The target was the probable chemoreceptor glutamine deamidase CheD.

Target sequence: MLPRKFIHVGEIFVGIKPTEIVTVLGSCVSVCLYDKAQMIGGMNHYLLPLWNGNGLESPKFGNVAIPKLIENMENIGCLRCNMEAKIFGGANIHRANSEGQMIGQKNILIAKEILRQWHIPIRAEDTGGNNGRRIMMISDANRIMLKYVQNEMMND

Starting nanobody (VHH), numbered sequentially along the chain: QVQLQESGGGLVQAGDSLRLSCTTSGSISSDYTLGWFRQAPGEEREFGASIIKDGLTNYADSVKGRFTISRDNAKNTVYLQMNSLKAEDTAVYYCAASRRIGLYRVSPVDYWGQGTQVTVSS

Modelled complex:
């Protein structure tokens, strides 16, 4: 059985050894990167699309988390030209105000734009909608298992 | 050759509003992130606001809620609407363009405008 690693908001994990990487997503987005030559995968989980340069440079922001995941994979020998992405999350599950309703959409947008800028192809996506997601990446096989979840489970 | 041209600066009173405009040349494609930085006398140039092609905005904490960035790709123009101006907003305002998303630092800027002076008197 593969070891299992659960990641939370602001966390990044790269499966140097084959690992089941698990997270739960409401309006947050995960980018799952895979280097097809090394057979190594990694995952992030970010809450907000853009850090503005003030305060902590935290991977809870998409413009920090996505470059950091790429860099972490490169640091162990992966090559950007061999990477491909799958993206998940960005649901509209918090209806308390209009800003909360748009966060999921903005998180999806920033993932697509950064990956395009960095020339990393997106091979699959399951984003948006009104339901949360539990995902598990099998890190050496680039395979994601997905279940839709009830909103009360999103608050882990 | 000029790639970015600012206009709309001037002298205003605290509490007033002012709108800056910046036109981009055709060598700056619609895929660029556009933004505004500012530099007060004796200070380093600092990030103010940015906007990507699809309208996602980013703001420095010091201007959030008071300044609004927008762009019109058909007119090759980016705007900065500045409301509730304070003396601290006195600076030269620079238009900026970068191929990097997440524009919030001077380093990733590919093109700078010449700047337009905004002076806010008490």
């Amino acid at each position: 059985m593969l070891p299992r690693k659960f990641i939370h908001v602001g966390e990044i994990f790269v499966g140097i050894k084959p690992t089941e990487i698990v997270t739960v997503l409401g309006s947050c987005v995960s980018v799952c990167l895979y280097d097809k030559a090394q057979m190594i995968g990694g995952m992030n989980h970010y809450l907000l699309p853009l850090w503005n340069g003030n305060g902590l440079e935290s991977p809870k922001f998409g413009n920090v988390a996505i470059p950091k995941l790429i860099e972490n994979m490169e640091n162990i020998g992966c090559l950007r030209c061999n990477m491909e992405a799958k993206i998940f999350g960005g649901a509209n599950i918090h209806r308390a105000n209009s800003e909360g309703q748009m966060i999921g959409q903005k998180n999806i947008l920033i993932a697509k734009e950064i990956l395009r800028q960095w020339h990393i192809p997106i091979r699959a996506e399951d984003t948006g909608g009104n339901n949360g997601r539990r995902i598990m990446m099998i890190s050496d096989a680039n395979r994601i298992m997905l279940k839709y979840v009830q909103n009360e489970m999103m608050n882990d | 050759q000029v790639q970015l041209q600012e206009s709309g600066g001037g002298l205003v009173q605290a509490g007033d509003s002012l709108r800056l405009s910046c036109t981009t040349s055709g060598s700056i494609s619609s895929d660029y992130t556009l933004g505004w930085f500012r530099q007060a006398p004796g200070e380093e140039r600092e990030f103010g606001a940015s906007i990507i092609k699809d309208g996602l905005t980013n703001y420095a904490d010091s201007v959030k809620g008071r300044f609004t960035i927008s762009r019109d790709n058909a007119k090759n123009t980016v705007y900065l609407q500045m409301n509730s101006l304070k003396a601290e907003d006195t600076a030269v305002y620079y238009c900026a363009a970068s191929r990097r998303i997440g524009l919030y630092r001077v380093s990733p800027v590919d093109y700078w405008g010449q700047g337009t002076q905004v002076t806010v008197s008490s």

All structures and outcomes below were computed rather than measured, so each verdict reflects a predicted interface and not a binding experiment.

In round 1, G102M underperformed the starting design in silico. The binder's Gly102, in CDR3, had made only marginal contact with Asn63 on a target helix, and with methionine in its place no reliable complex was predicted. The long side chain may have lacked room in this version of the loop, although the contacts did not establish that. The starting design remained the template, meaning the best design so far, on which the next substitutions were made.

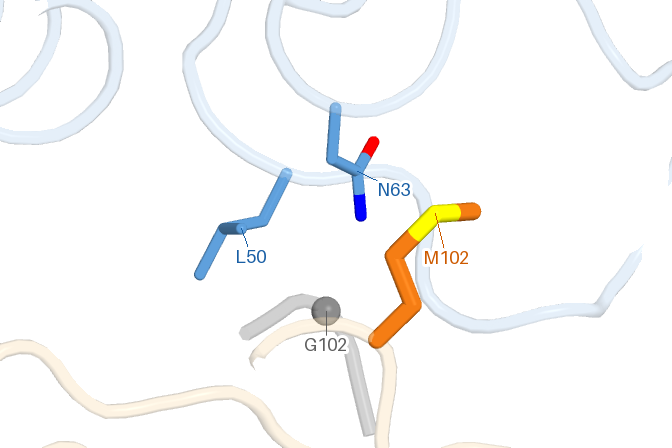
G102M is shown near target Leu50 and Asn63, with the old side chain in gray, the new one in orange and the target's residues in blue. Each close-up shows one of several predicted models, with close polar atoms joined by dashes; the description keeps to bonds found in a majority of the models.

Round 2 introduced D54N/L56K/Y59I, all in CDR2, and came out far behind in the prediction. In the template, Asp54 lay against target Leu109 and near the like-charged Glu113, Leu56 rested on target Leu50 and Lys106, and the backbone of Tyr59 hydrogen-bonded to target Asn52. The variant could not be placed with confidence. Lysine at 56 would put a positive charge beside target Lys106 and weaken a hydrophobic contact, a plausible cost that could not be separated from the other two changes.

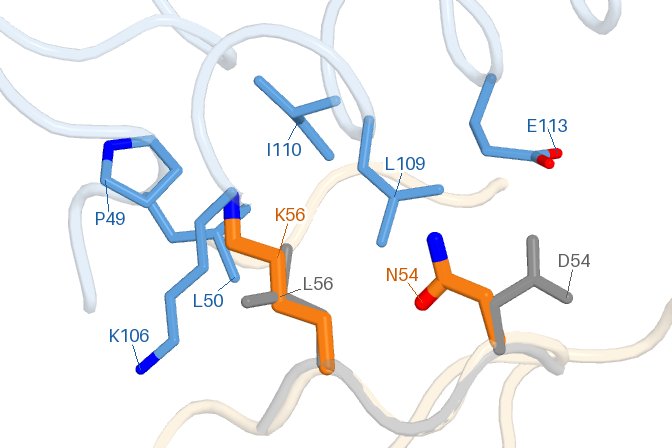
L56K and D54N are laid onto the template's pose, near target Leu50, Lys106, Leu109, Ile110 and Glu113.

D31E/N58F/Y104S, in round 3, also underperformed by a wide margin. The binder's Asp31, in CDR1, had only grazed target Arg116. Its Asn58, in CDR2, had contacted Leu50 and Asn52 of a target loop and hydrogen-bonded to the backbone of Trp51, while its Tyr104, in CDR3, covered Trp51, Asn52 and Gly53 of the same loop. No dependable pose emerged. Phenylalanine cannot make the side-chain hydrogen bond of asparagine, which may have contributed, but all three positions changed together.

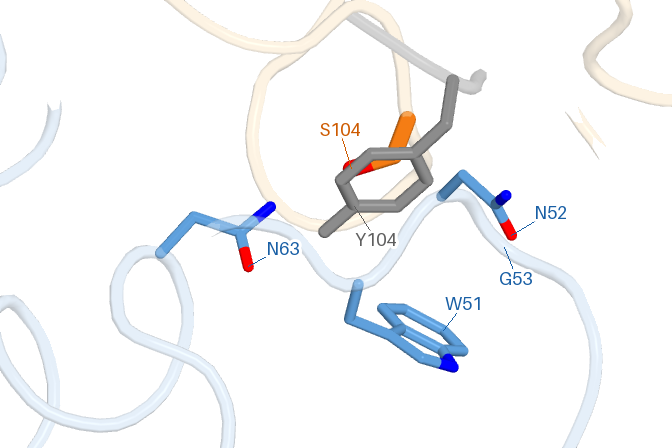
Y104S is shown with target Trp51, Asn52, Gly53 and Asn63.

In round 4, L56W/Y59E/Y104D fell far behind the template in the prediction. The substitutions placed a bulky ring where Leu56 had met target Leu50 and Lys106, and acids where Tyr59 and Tyr104 had met the target's Trp51 loop. The binding mode became uncertain. Crowding at 56 and the cost of burying a charge at 104 were both possible explanations, and neither was tested alone.

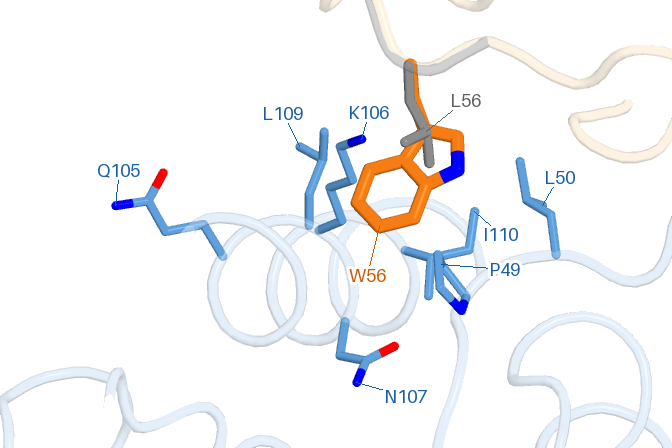
L56W is superimposed on the template's pose, among target Pro49, Leu50, Lys106, Leu109 and Ile110.

Round 5 tested R105W alone, which underperformed in silico. The binder's Arg105, in CDR3, had formed a salt bridge with Glu57 in a target loop. Tryptophan has no charge with which to pair with that acid, and the variant yielded no trustworthy pose. The result suggested that the charge pair helped to hold CDR3 in place, though the bulk of the ring may also have mattered.

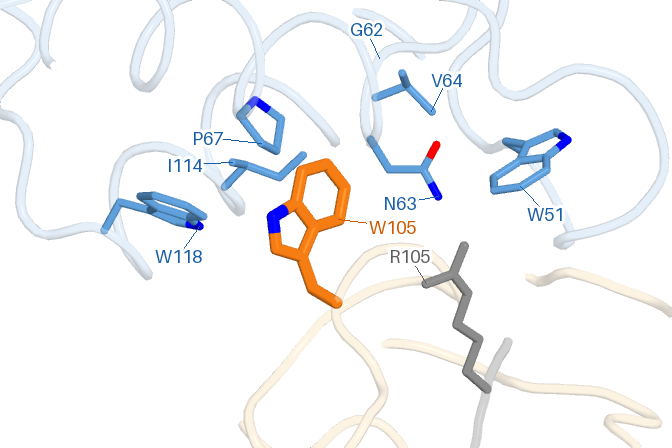
R105W is laid onto the template's pose, near target Trp51, Asn63, Val64, Ile114 and Trp118.

G102M/Y104A, in round 6, outperformed the template in silico. Met102 touched target Asn63 only lightly, as glycine had, and Ala104 kept the contacts with target Trp51 and Asn52 while giving up Gly53. Elsewhere, framework Phe47 gained a contact with target Asn52 and Leu56 reached target Leu109, whereas Ile101 stopped packing against target Gln117. Because G102M alone had been unfavorable, Y104A made the difference on that background, perhaps by leaving room for the methionine or letting the binder settle closer to the loop. Y104A was not tested by itself, so the value of the methionine remained open. Both substitutions were carried into the new template.

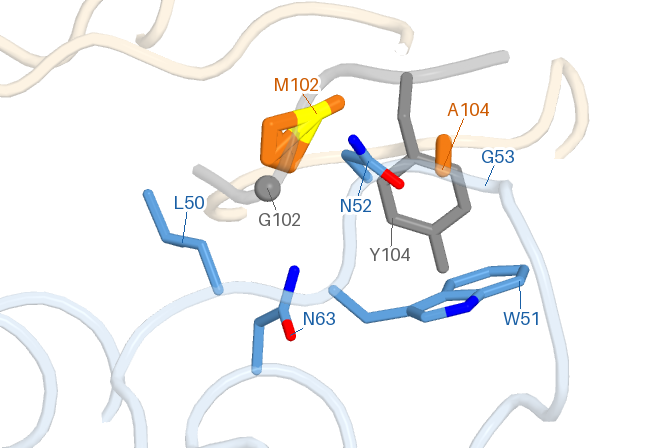
Y104A and G102M are shown with target Leu50, Trp51, Asn52, Gly53 and Asn63.

Round 7 combined D31P/N58L/I101D and came out far behind in the prediction. In the updated template, Asp31 formed a salt bridge with target Arg116, whereas proline made no stable contact. Leu58 still lay along the target loop from Leu50 to Asn52 but lacked the hydrogen bond to the Trp51 backbone. Ile101, in CDR3, had packed against target Ile110, Glu113 and Ile114 and made a backbone hydrogen bond to Gln117; aspartate merely brushed Gln117. An acid is a poor match for a hydrophobic helix face flanked by glutamate. The binder's Asp54 also left target Leu109, and the loss of nearby like-charge pairings evidently did not compensate for these combined losses.

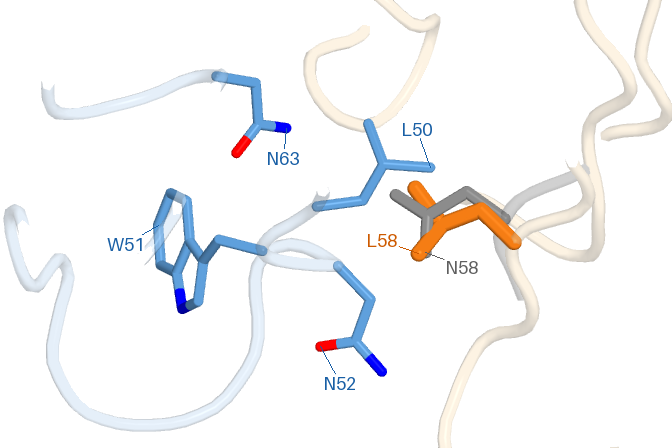
N58L is shown beside target Leu50, Trp51, Asn52 and Asn63.

In round 8, K53H/L56Y underperformed the template heavily in silico. The binder's Lys53, in CDR2, had sat near the like-charged target Arg116, and Leu56 now nestled among target Leu50, Lys106, Leu109 and Ile110. The variant had no well-defined pose. As with tryptophan earlier, an aromatic ring may have been too large for the site occupied by leucine, but an effect of the histidine could not be excluded.

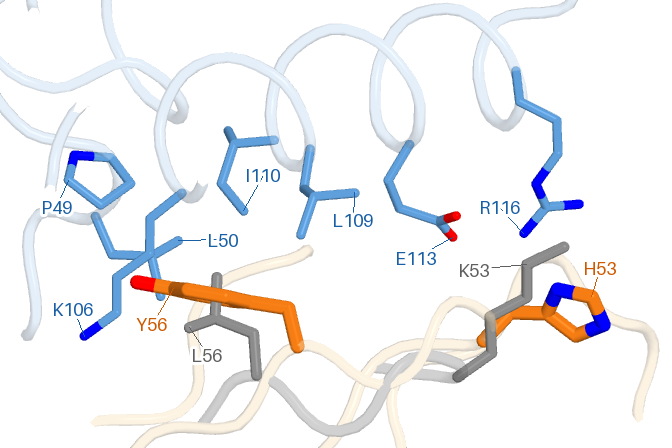
L56Y and K53H are shown with target Leu50, Lys106, Leu109, Ile110, Glu113 and Arg116.

The prediction for round 9, N58Y/R100T/M102Q, put the variant far behind the template. Arg100 and Met102, both in CDR3, had made only glancing contacts, the former with target Gln117 and Trp118 and the latter with target Asn63. Asn58 had been more closely engaged, through its hydrogen bond to the backbone of target Trp51. No reliable complex was obtained. A large ring replacing this small polar side chain was a reasonable suspect, though again it was not isolated.

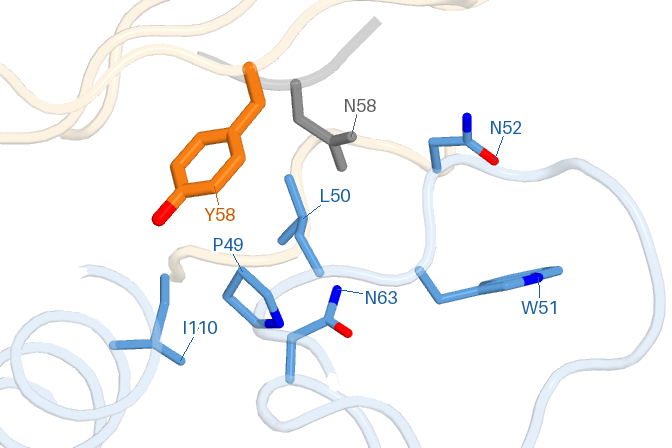
N58Y is shown near target Leu50, Trp51, Asn52, Asn63 and Ile110.

Round 10, D31G/T33I/R105L, produced another large deficit in silico. The substitutions removed the binder's side of the salt bridges from Asp31 to target Arg116 and from Arg105 to target Glu57. Arg105 had also rested on target Trp51 in this template, while Thr33, in CDR1, had scarcely reached target Gln117. The variant could not be positioned confidently, consistent with the charge pairs helping to orient the binder.

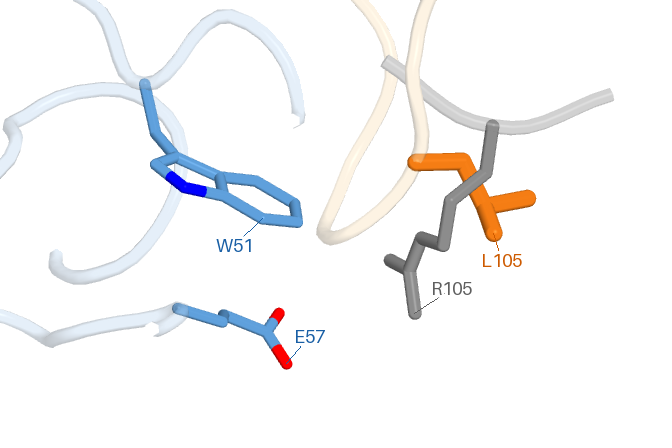
R105L is shown with target Trp51 and Glu57.

R105T, the only substitution in round 11, came out behind in the prediction. Threonine kept a contact with target Trp51 but could not form the salt bridge to Glu57, and the binder's Leu56 lost its contact with target Ile110. Both a large and a small neutral residue had now underperformed as single changes at 105. This pointed to the positive charge and reach of arginine as the useful features.

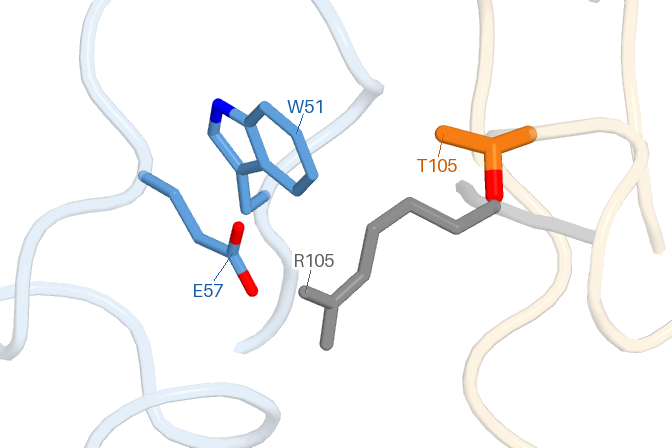
R105T is shown with target Trp51 and Glu57.

In round 12, K53R outperformed the template in silico. Lysine had lain near target Arg116 without a compensating partner on the target. Arginine remained near that like charge, but packed against both Arg116 and Glu113 and formed a salt bridge with Glu113. Its longer side chain and broad guanidinium group probably reached the acid more readily. The gain came despite the loss of a backbone hydrogen bond from the binder's Arg99 to target Gln117, and K53R was carried forward.

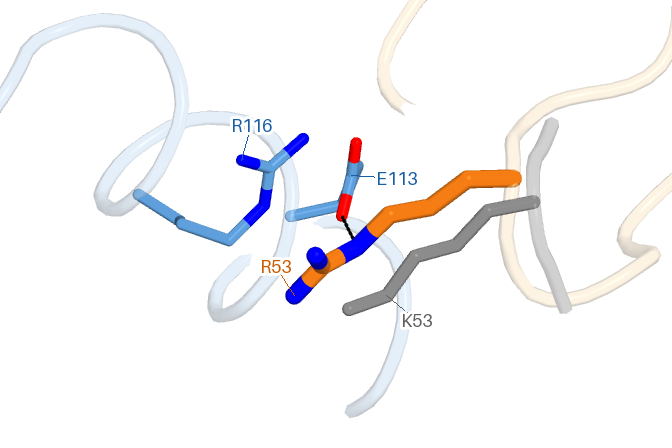
K53R is shown beside target Glu113 and Arg116.

Round 13 introduced R53H/D54Y, which trailed far behind the template in the prediction. Histidine is shorter than arginine and mostly neutral, so it would be unlikely to preserve the salt bridge with target Glu113. Tyrosine removed the acid that had sat near Glu113, but added bulk where Asp54 had met target Leu109. No credible pose was found, and the two effects could not be separated.

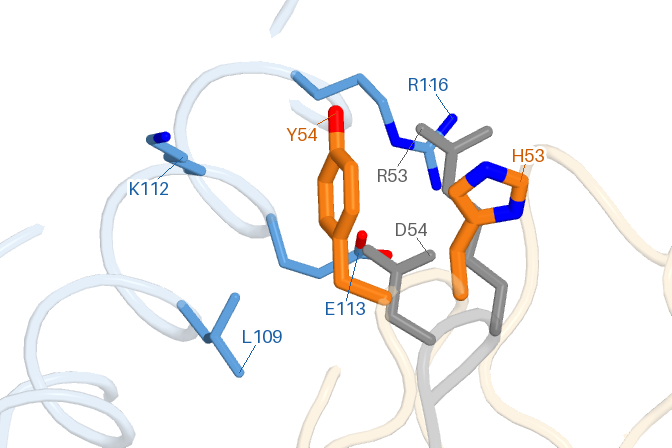
D54Y and R53H are shown with target Leu109, Lys112, Glu113 and Arg116.

L34M/G55L/I101A, in round 14, came out ahead in the prediction. Neither position 34, in CDR1, nor position 55, in CDR2, contacted the target consistently before or after the change. Ala101 retained the contact with target Ile114 and the backbone hydrogen bond to Gln117, but no longer reached Ile110 or Glu113. Met102 gained a contact with target Trp51. Arg53 stopped packing on target Arg116, and Asp54 moved away from both target Leu109 and the like-charged Glu113. A small repositioning that relieved this repulsion and seated CDR3 against Trp51 could explain the gain, but no one substitution could be credited. All three entered the template.

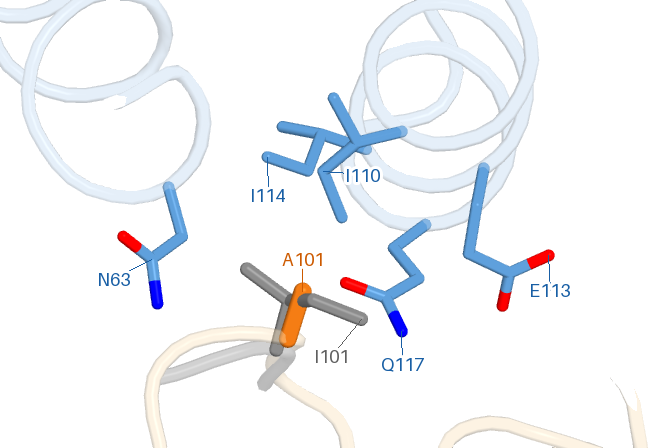
I101A is shown with target Asn63, Ile110, Glu113, Ile114 and Gln117.

In round 15, T33L/T57H underperformed markedly in silico. Leu33 packed against target Gln117, which threonine had only skimmed, and His57, in CDR2, stayed as loosely associated with target Leu50 as Thr57 had been. The binder's Met102 lost its contact with target Trp51. That loss may have contributed, but these modest contact changes did not explain the size of the decline.

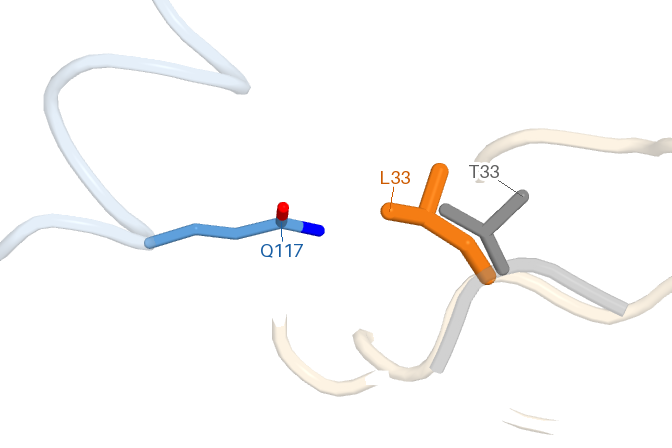
T33L is shown beside target Gln117.

Round 16 tested T33L/R100T/M102G, and the variant came out far behind in the prediction. This time Leu33 made no lasting target contact. Arg100 had packed on target Trp118, despite lying near the like-charged Arg80, whereas threonine only grazed Gln117. Met102 had packed against target Trp51 and Asn63, and glycine kept just a faint contact with Asn63. Framework Asp61 also lost its hydrogen bond to target Asn54, and Arg105 its salt bridge to target Glu57. Shortening the two CDR3 side chains may have loosened the wider interface, although Leu33 could also have played a part.

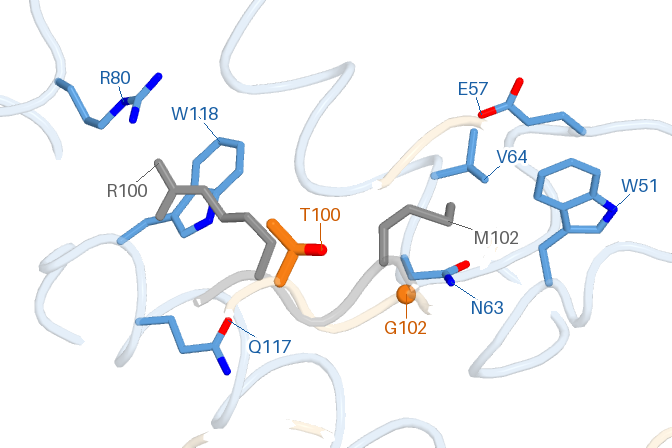
M102G and R100T are shown with target Trp51, Glu57, Asn63, Arg80, Gln117 and Trp118.

The best design overall was the template from round 14, carrying L34M/K53R/G55L/I101A/G102M/Y104A. It far outperformed the starting design in silico, and its interface was predicted with confidence.

Final sequence: QVQLQESGGGLVQAGDSLRLSCTTSGSISSDYTMGWFRQAPGEEREFGASIIRDLLTNYADSVKGRFTISRDNAKNTVYLQMNSLKAEDTAVYYCAASRRAMLARVSPVDYWGQGTQVTVSS

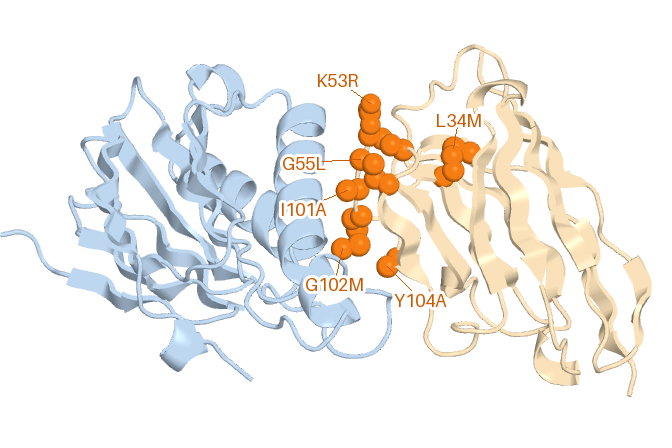
The whole final complex is shown with the target in pale blue, the binder in pale orange and the side chains that differ from the start as orange spheres.

Overall, the predictions favored a binder that spanned the target's Trp51 loop and its helical surface from Lys106 to Trp118. At the loop, they favored a small polar Asn58, hydrogen-bonded to the Trp51 backbone, and methionine at 102 paired with alanine at 104, both against Trp51. The binder's Phe47, Tyr59 backbone and Asp61 engaged target Asn52, with Asp61 also reaching Asn54. On the helix, the favored design had a medium-sized aliphatic Leu56 against target Lys106, Leu109 and Ile110, a small nonpolar Ala101 against Ile114, and Arg100 against Trp118. The backbones of Arg99 and Ala101 hydrogen-bonded to target Gln117.

The clearest single-position preferences were for arginine at 105, paired with target Glu57, and arginine at 53, paired with target Glu113; the binder's Asp31 added a salt bridge to target Arg116. The predictions disfavored neutral replacements at 105 and methionine at 102 while tyrosine occupied 104. On the weaker evidence of combined substitutions, they also argued against aromatic or positively charged residues at 56, hydrophobic or aromatic residues at 58, acids at 101 or 104, histidine at 53, larger side chains at 33, and shortening the side chains at 100 and 102.